# Mutational analysis of a minibinder against a DUF3151 domain-containing protein

The starting design was a 63-residue minibinder that laid two helices against the DUF3151 domain-containing protein of *Corynebacterium sanguinis*. All structures and binding effects described here were predicted by computation, and none is an experimental finding.

Target sequence: MEINDMLAPPPVHLPEDPADNLDLLDRETALSHPESPAVWAARAADELTDGDVLIAYAYARTGYHRSLDRLRANGWKGWGPVPASHAPNRGVLRAIAMLALTSEAIGDTDEYDRCRQMLSDADPGSVDKLL

Starting binder sequence: NKELKKELKKLKKSKKKLRKAIREYNEAMIDGASEKEIEKKEEEFFKRLKEFLKALKKVIKAL

Modelled complex:
Amino acid sequence: MEINDMLAPPPVHLPEDPADNLDLLDRETALSHPESPAVWAARAADELTDGDVLIAYAYARTGYHRSLDRLRANGWKGWGPVPASHAPNRGVLRAIAMLALTSEAIGDTDEYDRCRQMLSDADPGSVDKLL
Amino acid sequence: NKELKKELKKLKKSKKKLRKAIREYNEAMIDGASEKEIEKKEEEFFKRLKEFLKALKKVIKAL
């Protein structure tokens, strides 16, 4: 038994995103699968191009909270690894990063710092890759 | 302002690249592309997102 086994929960391994094979920007997709982090991340980024940064932040926050729902439903206890090496986990990691990035864009540095720390705790390598 | 004009041009370019990356990622999802191809599109999407936000920050700085 290693010290890590005593101190860290097992890594989370999420199922595939519910919006696979769907148009992520379609209104019907969001209405049918509001639990999908991929849906909200795509909407947030789309809004940043020609829309309102506050709306982008709101979409990013929705995707973030739905990511927490997915993590908790799959064994996450509020902390512990969410490794990017498991491909289905990457949607949650990107949702955390999207909230960090949109928070920074609106000047909410406290929220950026919180999201950055959460991302680091979940998968340290994702901080440099996504932020 | 010459510096602002330069940064606005870069911002416009990065916005076009981000829109293209979002579109291609969404198309890969719709088409049911391989996991590897979707990962490639997601990687490009986030790369262009970071470039766009960096360019936006520079425009604000040049004001």
């Amino acid at each position: 038994m290693e010290i890590n086994d005593m101190l860290a929960p097992p890594p989370v391994h999420l199922p595939e995103d519910p919006a696979d094979n769907l148009d992520l920007l379609d209104r019907e997709t969001a209405l049918s699968h509001p639990e999908s982090p991929a849906v909200w991340a795509a909407r947030a980024a789309d809004e940043l191009t020609d829309g309102d940064v506050l709306i982008a932040y709101a979409y990013a926050r929705t995707g973030y909270h739905r990511s927490l729902d997915r993590l908790r439903a799959n064994g996450w206890k509020g902390w512990g690894p969410v490794p990017a090496s498991h491909a289905p986990n990457r949607g949650v990691l990107r949702a955390i990063a999207m909230l960090a990035l949109t928070s920074e864009a609106i000047g909410d540095t406290d929220e950026y710092d919180r999201c950055r720390q959460m991302l680091s705790d979940a998968d340290p390598g994702s901080v440099d890759k996504l932020l | 302002n010459k510096e602002l004009k330069k940064e606005l041009k870069k911002l416009k370019k990065s916005k076009k690249k981000l829109r293209k990356a979002i579109r291609e990622y969404n198309e890969a999802m719709i088409d049911g592309a391989s996991e590897k191809e979707i990962e490639k599109k997601e990687e490009e999407f986030f790369k262009r997102l970071k470039e766009f936000l960096k360019a936006l920050k520079k425009v604000i700085k040049a004001l």

Residues belong to the binder unless marked as the target's. On helix 1, K15, L18 and R19 gathered around target T49, with both basic residues pairing with target D50. I22 met target A45, while Y25, N26, M29 and I30 followed the target loop from D20 to L24.

On helix 2, E39, E42 and E43 formed salt bridges with target R90, R94 and K129, respectively. F45, F46, L49, F52 and L53 covered a largely nonpolar surface that included target A45, L48, M98 and L101. K50 reached the target's C-terminal segment, and K57 paired with target E104.

Each step introduced one or more mutations into the best design so far, termed the template.

## Step 1. E43D

Introduced into the starting design, E43D produced a large gain in predicted binding. The shorter aspartate kept the salt bridge to target K129 but no longer lay against that residue, and K50 gained contact with target L130. A shorter acid may have let helix 2 settle better beside the target's C terminus, although these modest changes hardly explained the size of the gain. The variant became the template.

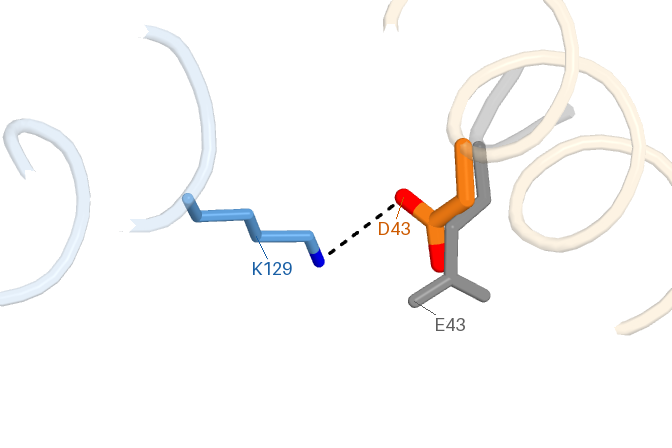
E43D is shown beside target K129, with the old side chain gray, the new one orange and the target blue, as in all close-ups. In every panel, a dashed line is a polar contact in that particular model; a bond that most other predictions lack is treated as absent in the text.

## Step 2. L53T

Compared with the template, L53T was predicted to bind more weakly. Leucine had spanned target L48 and L101, whereas threonine reached only the latter. A small, partly polar side chain probably covered this hydrophobic patch less well, and L53 was retained.

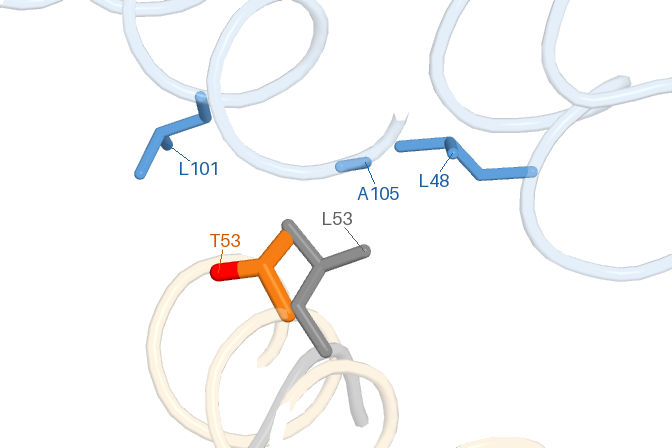
L53T is shown with target L48, L101 and A105.

## Step 3. Y25M

Adding Y25M was expected to make binding far weaker. The tyrosine on helix 1 had rested against target L24, and the variant could not be placed reliably on the target. Flexible methionine may have been a poor substitute for a broad, rigid ring. Y25 was kept.

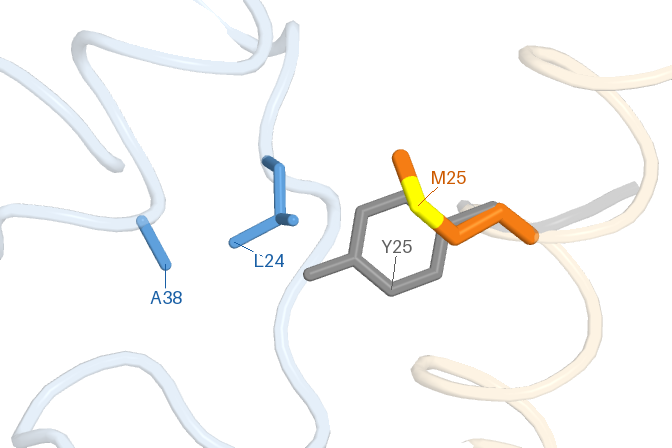
Y25M is shown with target L24 and A38.

## Step 4. Y25E/I30Y/E42Q

With Y25E/I30Y/E42Q in place, the target was predicted to be engaged far worse than by the template. No dependable complex emerged. The mutations put a charge where Y25 had met target L24, enlarged the residue beside target D23, and neutralized a salt-bridge partner of target R94. Any of these could have contributed, and the set was discarded.

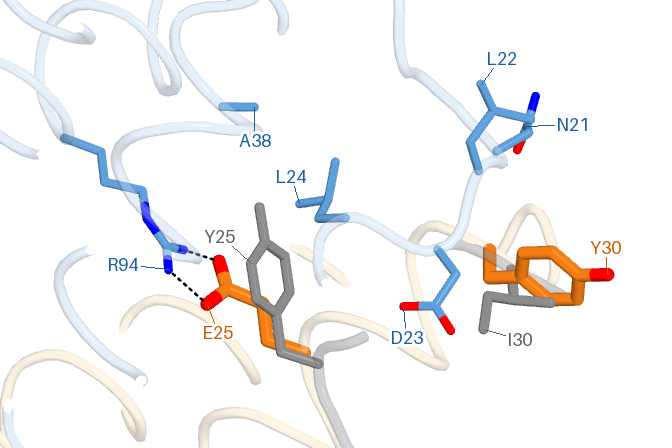
I30Y and Y25E are shown with target N21, L22, D23, L24, A38 and R94.

## Step 5. F52H

After F52H, the binder was predicted to bind more loosely. Phenylalanine had packed against target L48, whereas histidine hydrogen-bonded to that residue's backbone instead. The polar bond apparently did not repay the lost hydrophobic contact, so F52 stayed.

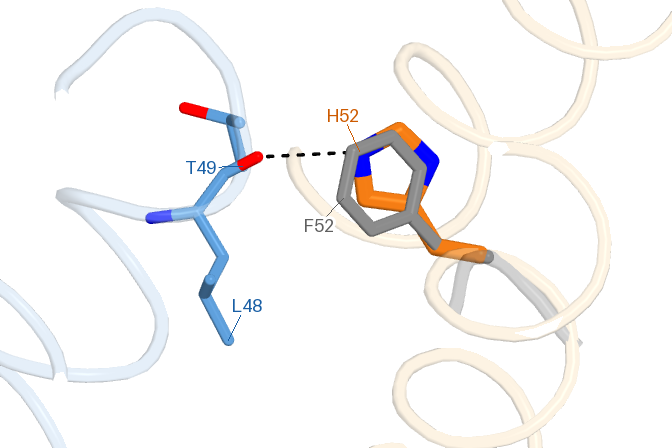
F52H is shown with target L48 and T49.

## Step 6. L18I

Introduced into the template, L18I produced a large loss in predicted binding. L18 had leaned on target T49, and the variant's binding mode was uncertain. Isoleucine has the same volume as leucine but branches nearer the backbone, which may have disturbed the local fit or helix 1 itself. Leucine was retained.

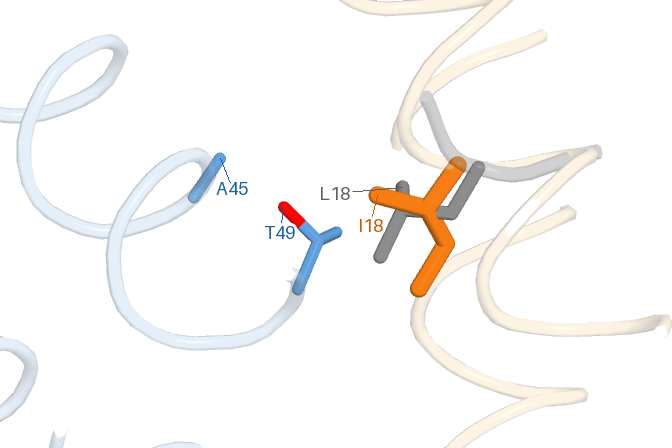
L18I is shown with target A45 and T49.

## Step 7. R19K/N26K/E42Y

Relative to the template, R19K/N26K/E42Y was computed to be far weaker, and it was dropped. R19 had paired with target D50, E42 had paired with target R94, and N26 had hydrogen-bonded to target D23 and the backbone of target L24. Lysine cannot reproduce the bonding geometry of a short amide, and tyrosine lacks glutamate's charge. No trustworthy structure was obtained, and the individual effects remained unresolved.

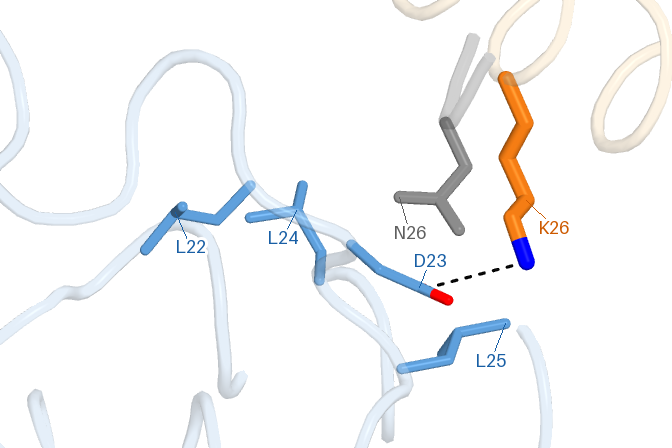
N26K is shown with target L22, D23, L24 and L25.

## Step 8. G32Y

Adding G32Y was expected to weaken binding greatly. G32, in the loop between the binder's helices, had only grazed target N21, so its contacts did not explain why the variant lacked a well-defined placement. Glycine allows backbone angles that other residues disfavor, and the turn may have depended on them. The template was unchanged.

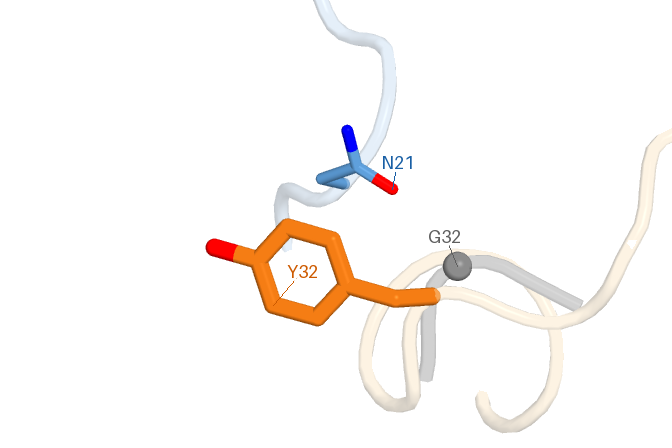
G32Y is shown with target N21.

## Step 9. R19K/N26M/K57H

With R19K/N26M/K57H in place, modelled engagement of the target was far worse, and the complex could not be predicted with confidence. Methionine lacked the amide with which N26 could bond to the target loop, and mostly neutral histidine was unlikely to preserve the salt bridge to target E104. R19K again accompanied a change at position 26, so neither could be blamed alone. None was kept.

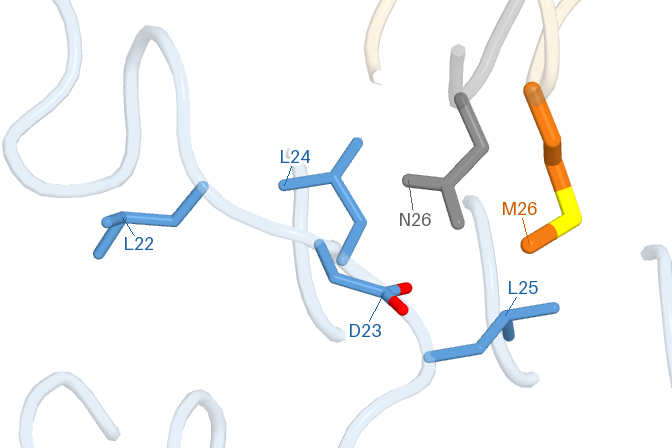
N26M is shown with target L22, D23, L24 and L25.

## Step 10. K50E

After K50E, the binder was predicted to bind much more loosely, with no reliable orientation on the target. K50 had hydrogen-bonded to the backbone of target K129 and lain along target L130 and L131. Glutamate cannot donate such a bond and may also have been repelled by nearby target D128. The mutation was rejected.

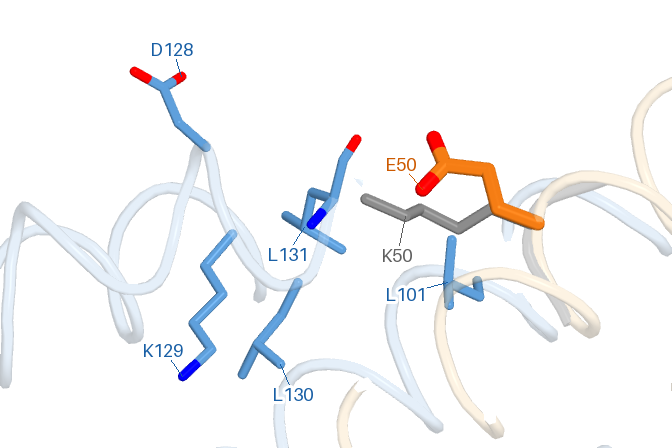
K50E, laid onto the template's pose, is shown with target L101 and D128 through L131.

## Step 11. I22L/M29I/K50R

Introduced into the template, I22L/M29I/K50R produced a gain in predicted binding. Where I22 had touched only target A45, leucine also reached target L25, A42 and D46. I29 preserved the backbone hydrogen bond with target N21 and the contact with target L24, and added packing against target D20. R50 kept lysine's partners, while F46 lost contact with target A97. Fuller packing along helix 1 was a plausible contributor, although this step did not separate the mutations. All three were carried forward.

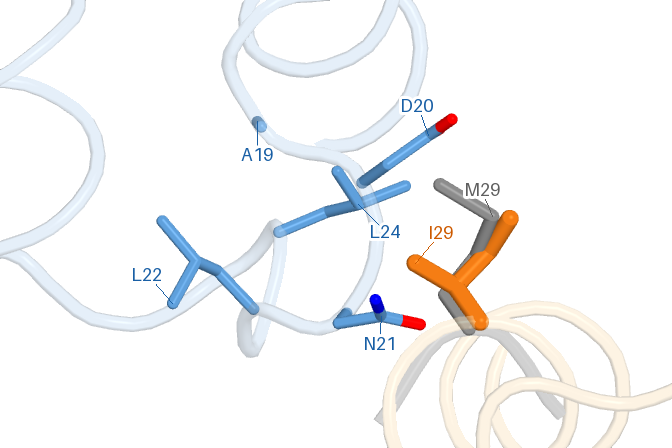
M29I is shown with target A19, D20, N21, L22 and L24.

## Step 12. R50K

Against the new template, the reversion R50K was computed to be weaker. Both residues bonded to the backbone of target K129 and contacted target L130 and L131, and F46 even regained target A97, so the contacts offered no explanation. The comparison nevertheless isolated a predicted benefit of arginine in this background, and R50 remained.

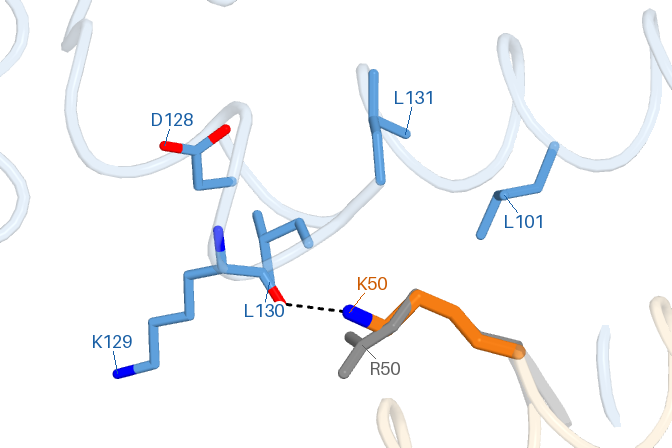
R50K is shown with target L101 and D128 through L131.

## Step 13. N26D/E39M/E42Q

Adding N26D/E39M/E42Q was expected to make binding far weaker. No credible arrangement was found for the variant. N26D put an acid where the template met target D23, and the other mutations removed charges that had paired with target R90, R94 and K129. New repulsion and lost attraction may have acted together. The set was not adopted.

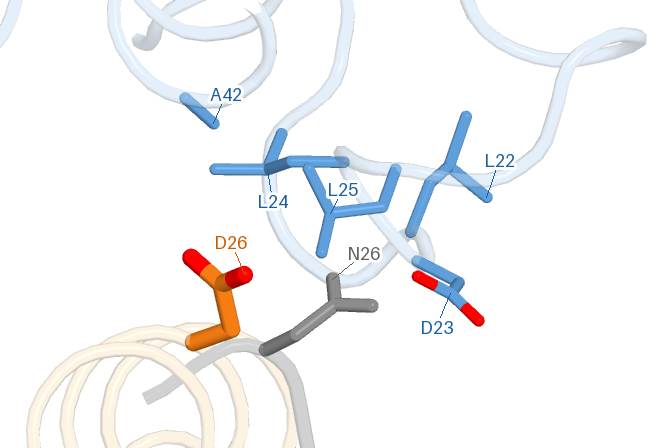
N26D is shown with target L22 through L25 and A42.

## Step 14. I30V/E42Y/D43E

With I30V/E42Y/D43E in place, the target was predicted to be engaged far worse, and the binder's position was uncertain. Valine shortened the side chain facing target D23, tyrosine removed a charge facing target R94, and glutamate lengthened the acid that by then bridged target R94 and K129. The loss agreed with the preference for aspartate in step 1, but could not be assigned to that reversion alone. The template stood.

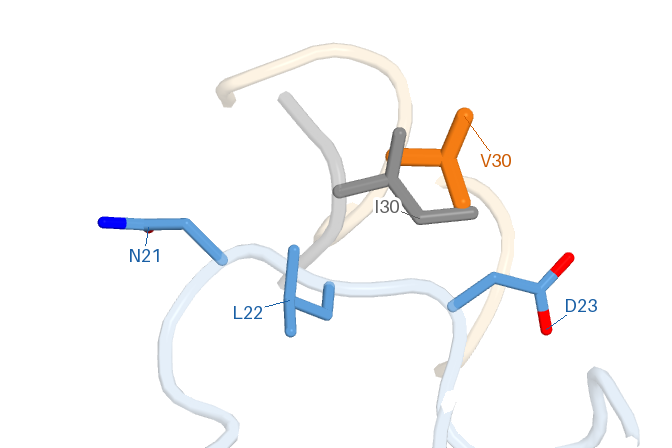
I30V is shown with target N21, L22 and D23.

## Step 15. F52I

After F52I, the binder was expected to bind more loosely. Isoleucine still touched target L48, so no lost partner accounted for the result. Together with F52H, this suggested that the site preferred a side chain both large and nonpolar. Phenylalanine was retained.

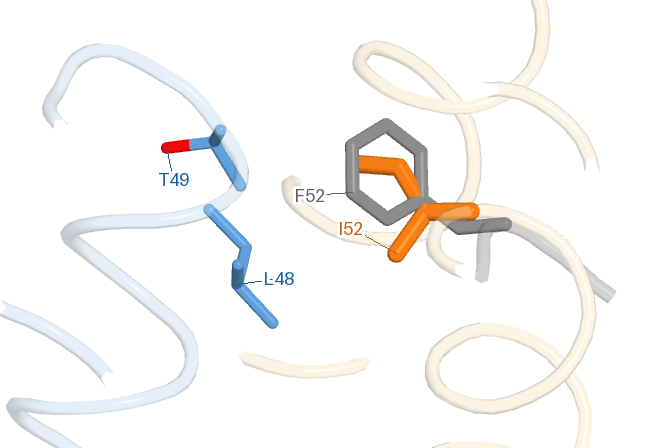
F52I is shown with target L48 and T49.

## Step 16. K15R/E35R/E39V/I60R

Introduced into the template, K15R/E35R/E39V/I60R produced a gain in predicted binding. E35 had sat close to the like charge of target E16, and arginine formed a salt bridge there while still touching target A87. R60 hydrogen-bonded to the backbone of target A105, whereas isoleucine had made no consistent contact. R15 lay against target T49 as lysine had.

V39 gave up the salt bridges to target R90 and K129 but stayed in contact with the former, which D43 now also paired with. Elsewhere, I29 and F46 gained packing, while L49 and R50 lost some. Better charge matching and the added hydrogen bond may have outweighed the losses, though no mutation was tested alone. The variant became the template.

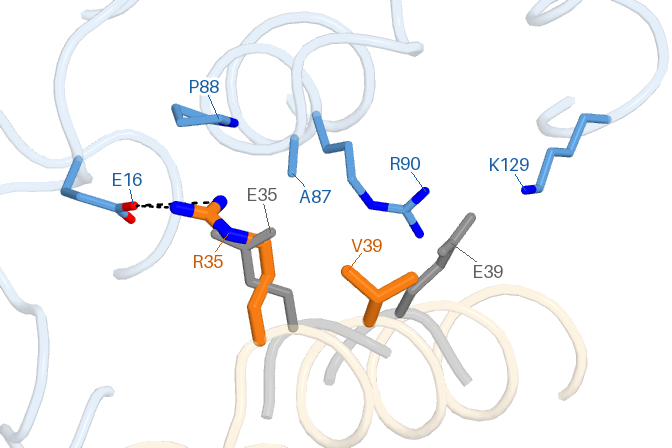
E35R and E39V are shown with target E16, A87, P88, R90 and K129.

## Step 17. Y25F/I30V/V39E

Compared with this template, Y25F/I30V/V39E was predicted to be weaker. F25 and V30 still met target L24 and D23, respectively, and E39 recovered its salt bridge to target R90. However, N26 no longer packed against target L24, nor I29 against target D20. A looser fit along the target loop may have outweighed the restored charge pair, and the mutations were set aside.

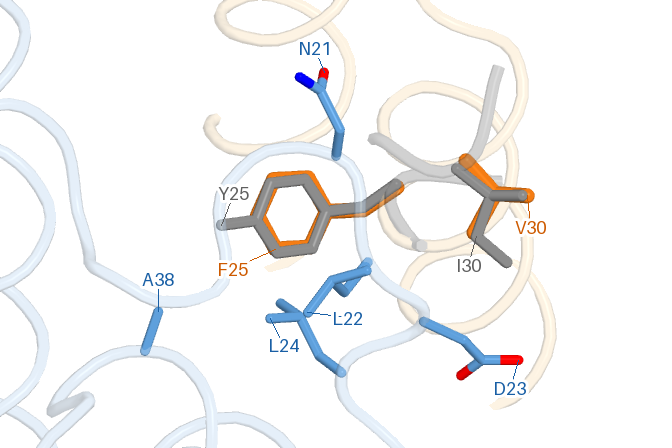
I30V and Y25F are shown with target N21 through L24 and A38.

## Step 18. R19H/F46Y/R50K

Adding R19H/F46Y/R50K was expected to make binding far weaker. H19 only brushed target T49 and D50, losing arginine's hydrogen bond and salt bridge. Y46 bonded to the backbone of target R94 but lost contact with target A97 and L101, perhaps because its hydroxyl shifted the ring. K50 bonded only to the backbone of target K129, whereas R50 had also reached those of target D128 and L131. Each change could have contributed, and none was kept.

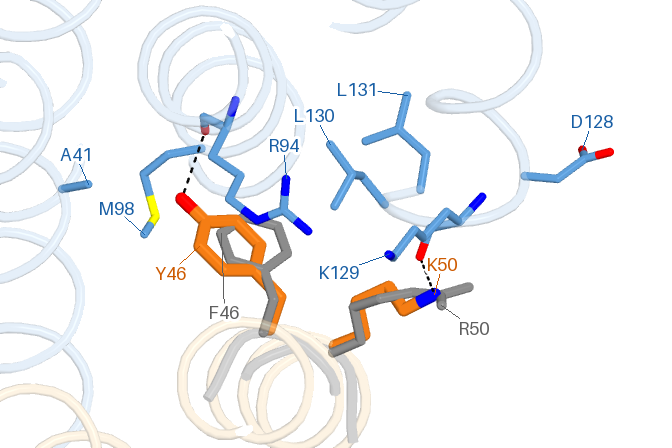
F46Y and R50K are shown with target A41, R94, M98 and D128 through L131.

## Final design and preferences of the target

The best design was that of step 16, carrying K15R/I22L/M29I/E35R/E39V/D43 in place of E43/K50R/I60R. Its interface was modelled with confidence, and it was predicted to bind far better than the starting design.

Final binder sequence: NKELKKELKKLKKSRKKLRKALREYNEAIIDGASRKEIVKKEDEFFKRLREFLKALKKVRKAL

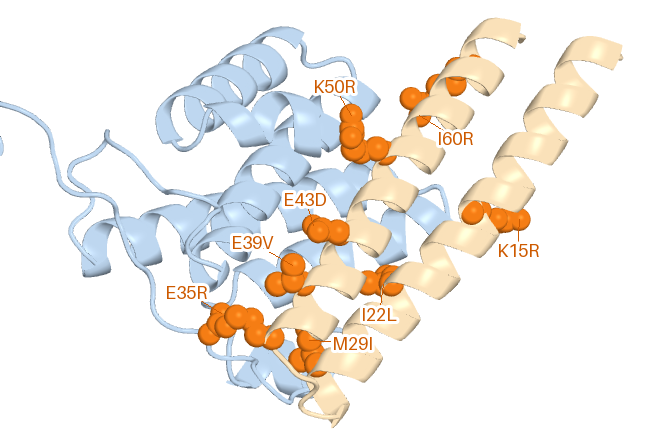
The final complex is shown with the target pale blue, the binder pale orange and side chains that differ from the start as orange spheres.

The predictions favored a hydrophobic center on helix 2, with F46 against target A97, M98, L101 and L130, and with F52 and L53 covering target L48. On helix 1, they favored L18 beside target T49 and Y25 against target L24. The broad packing of L22, the loop contacts of N26 and I29, and the salt bridge from R19 to target D50 were supported only by combined mutations.

Around this center, the predictions favored complementary charges and bonds to the target backbone. Single mutations supported a short acid at position 43, facing target R90, R94 and K129, and arginine at position 50, along the target's C terminus. E42 at the same basic patch, R35 opposite target E16 and R60 at target A105 fitted this pattern but were never isolated.

The predictions argued against smaller or more polar residues at positions 52 and 53, isoleucine at 18, methionine at 25, an acid at 50 and a bulky replacement for G32. Every variant that replaced N26 or E42 was also predicted to bind far worse, although always in the company of other mutations.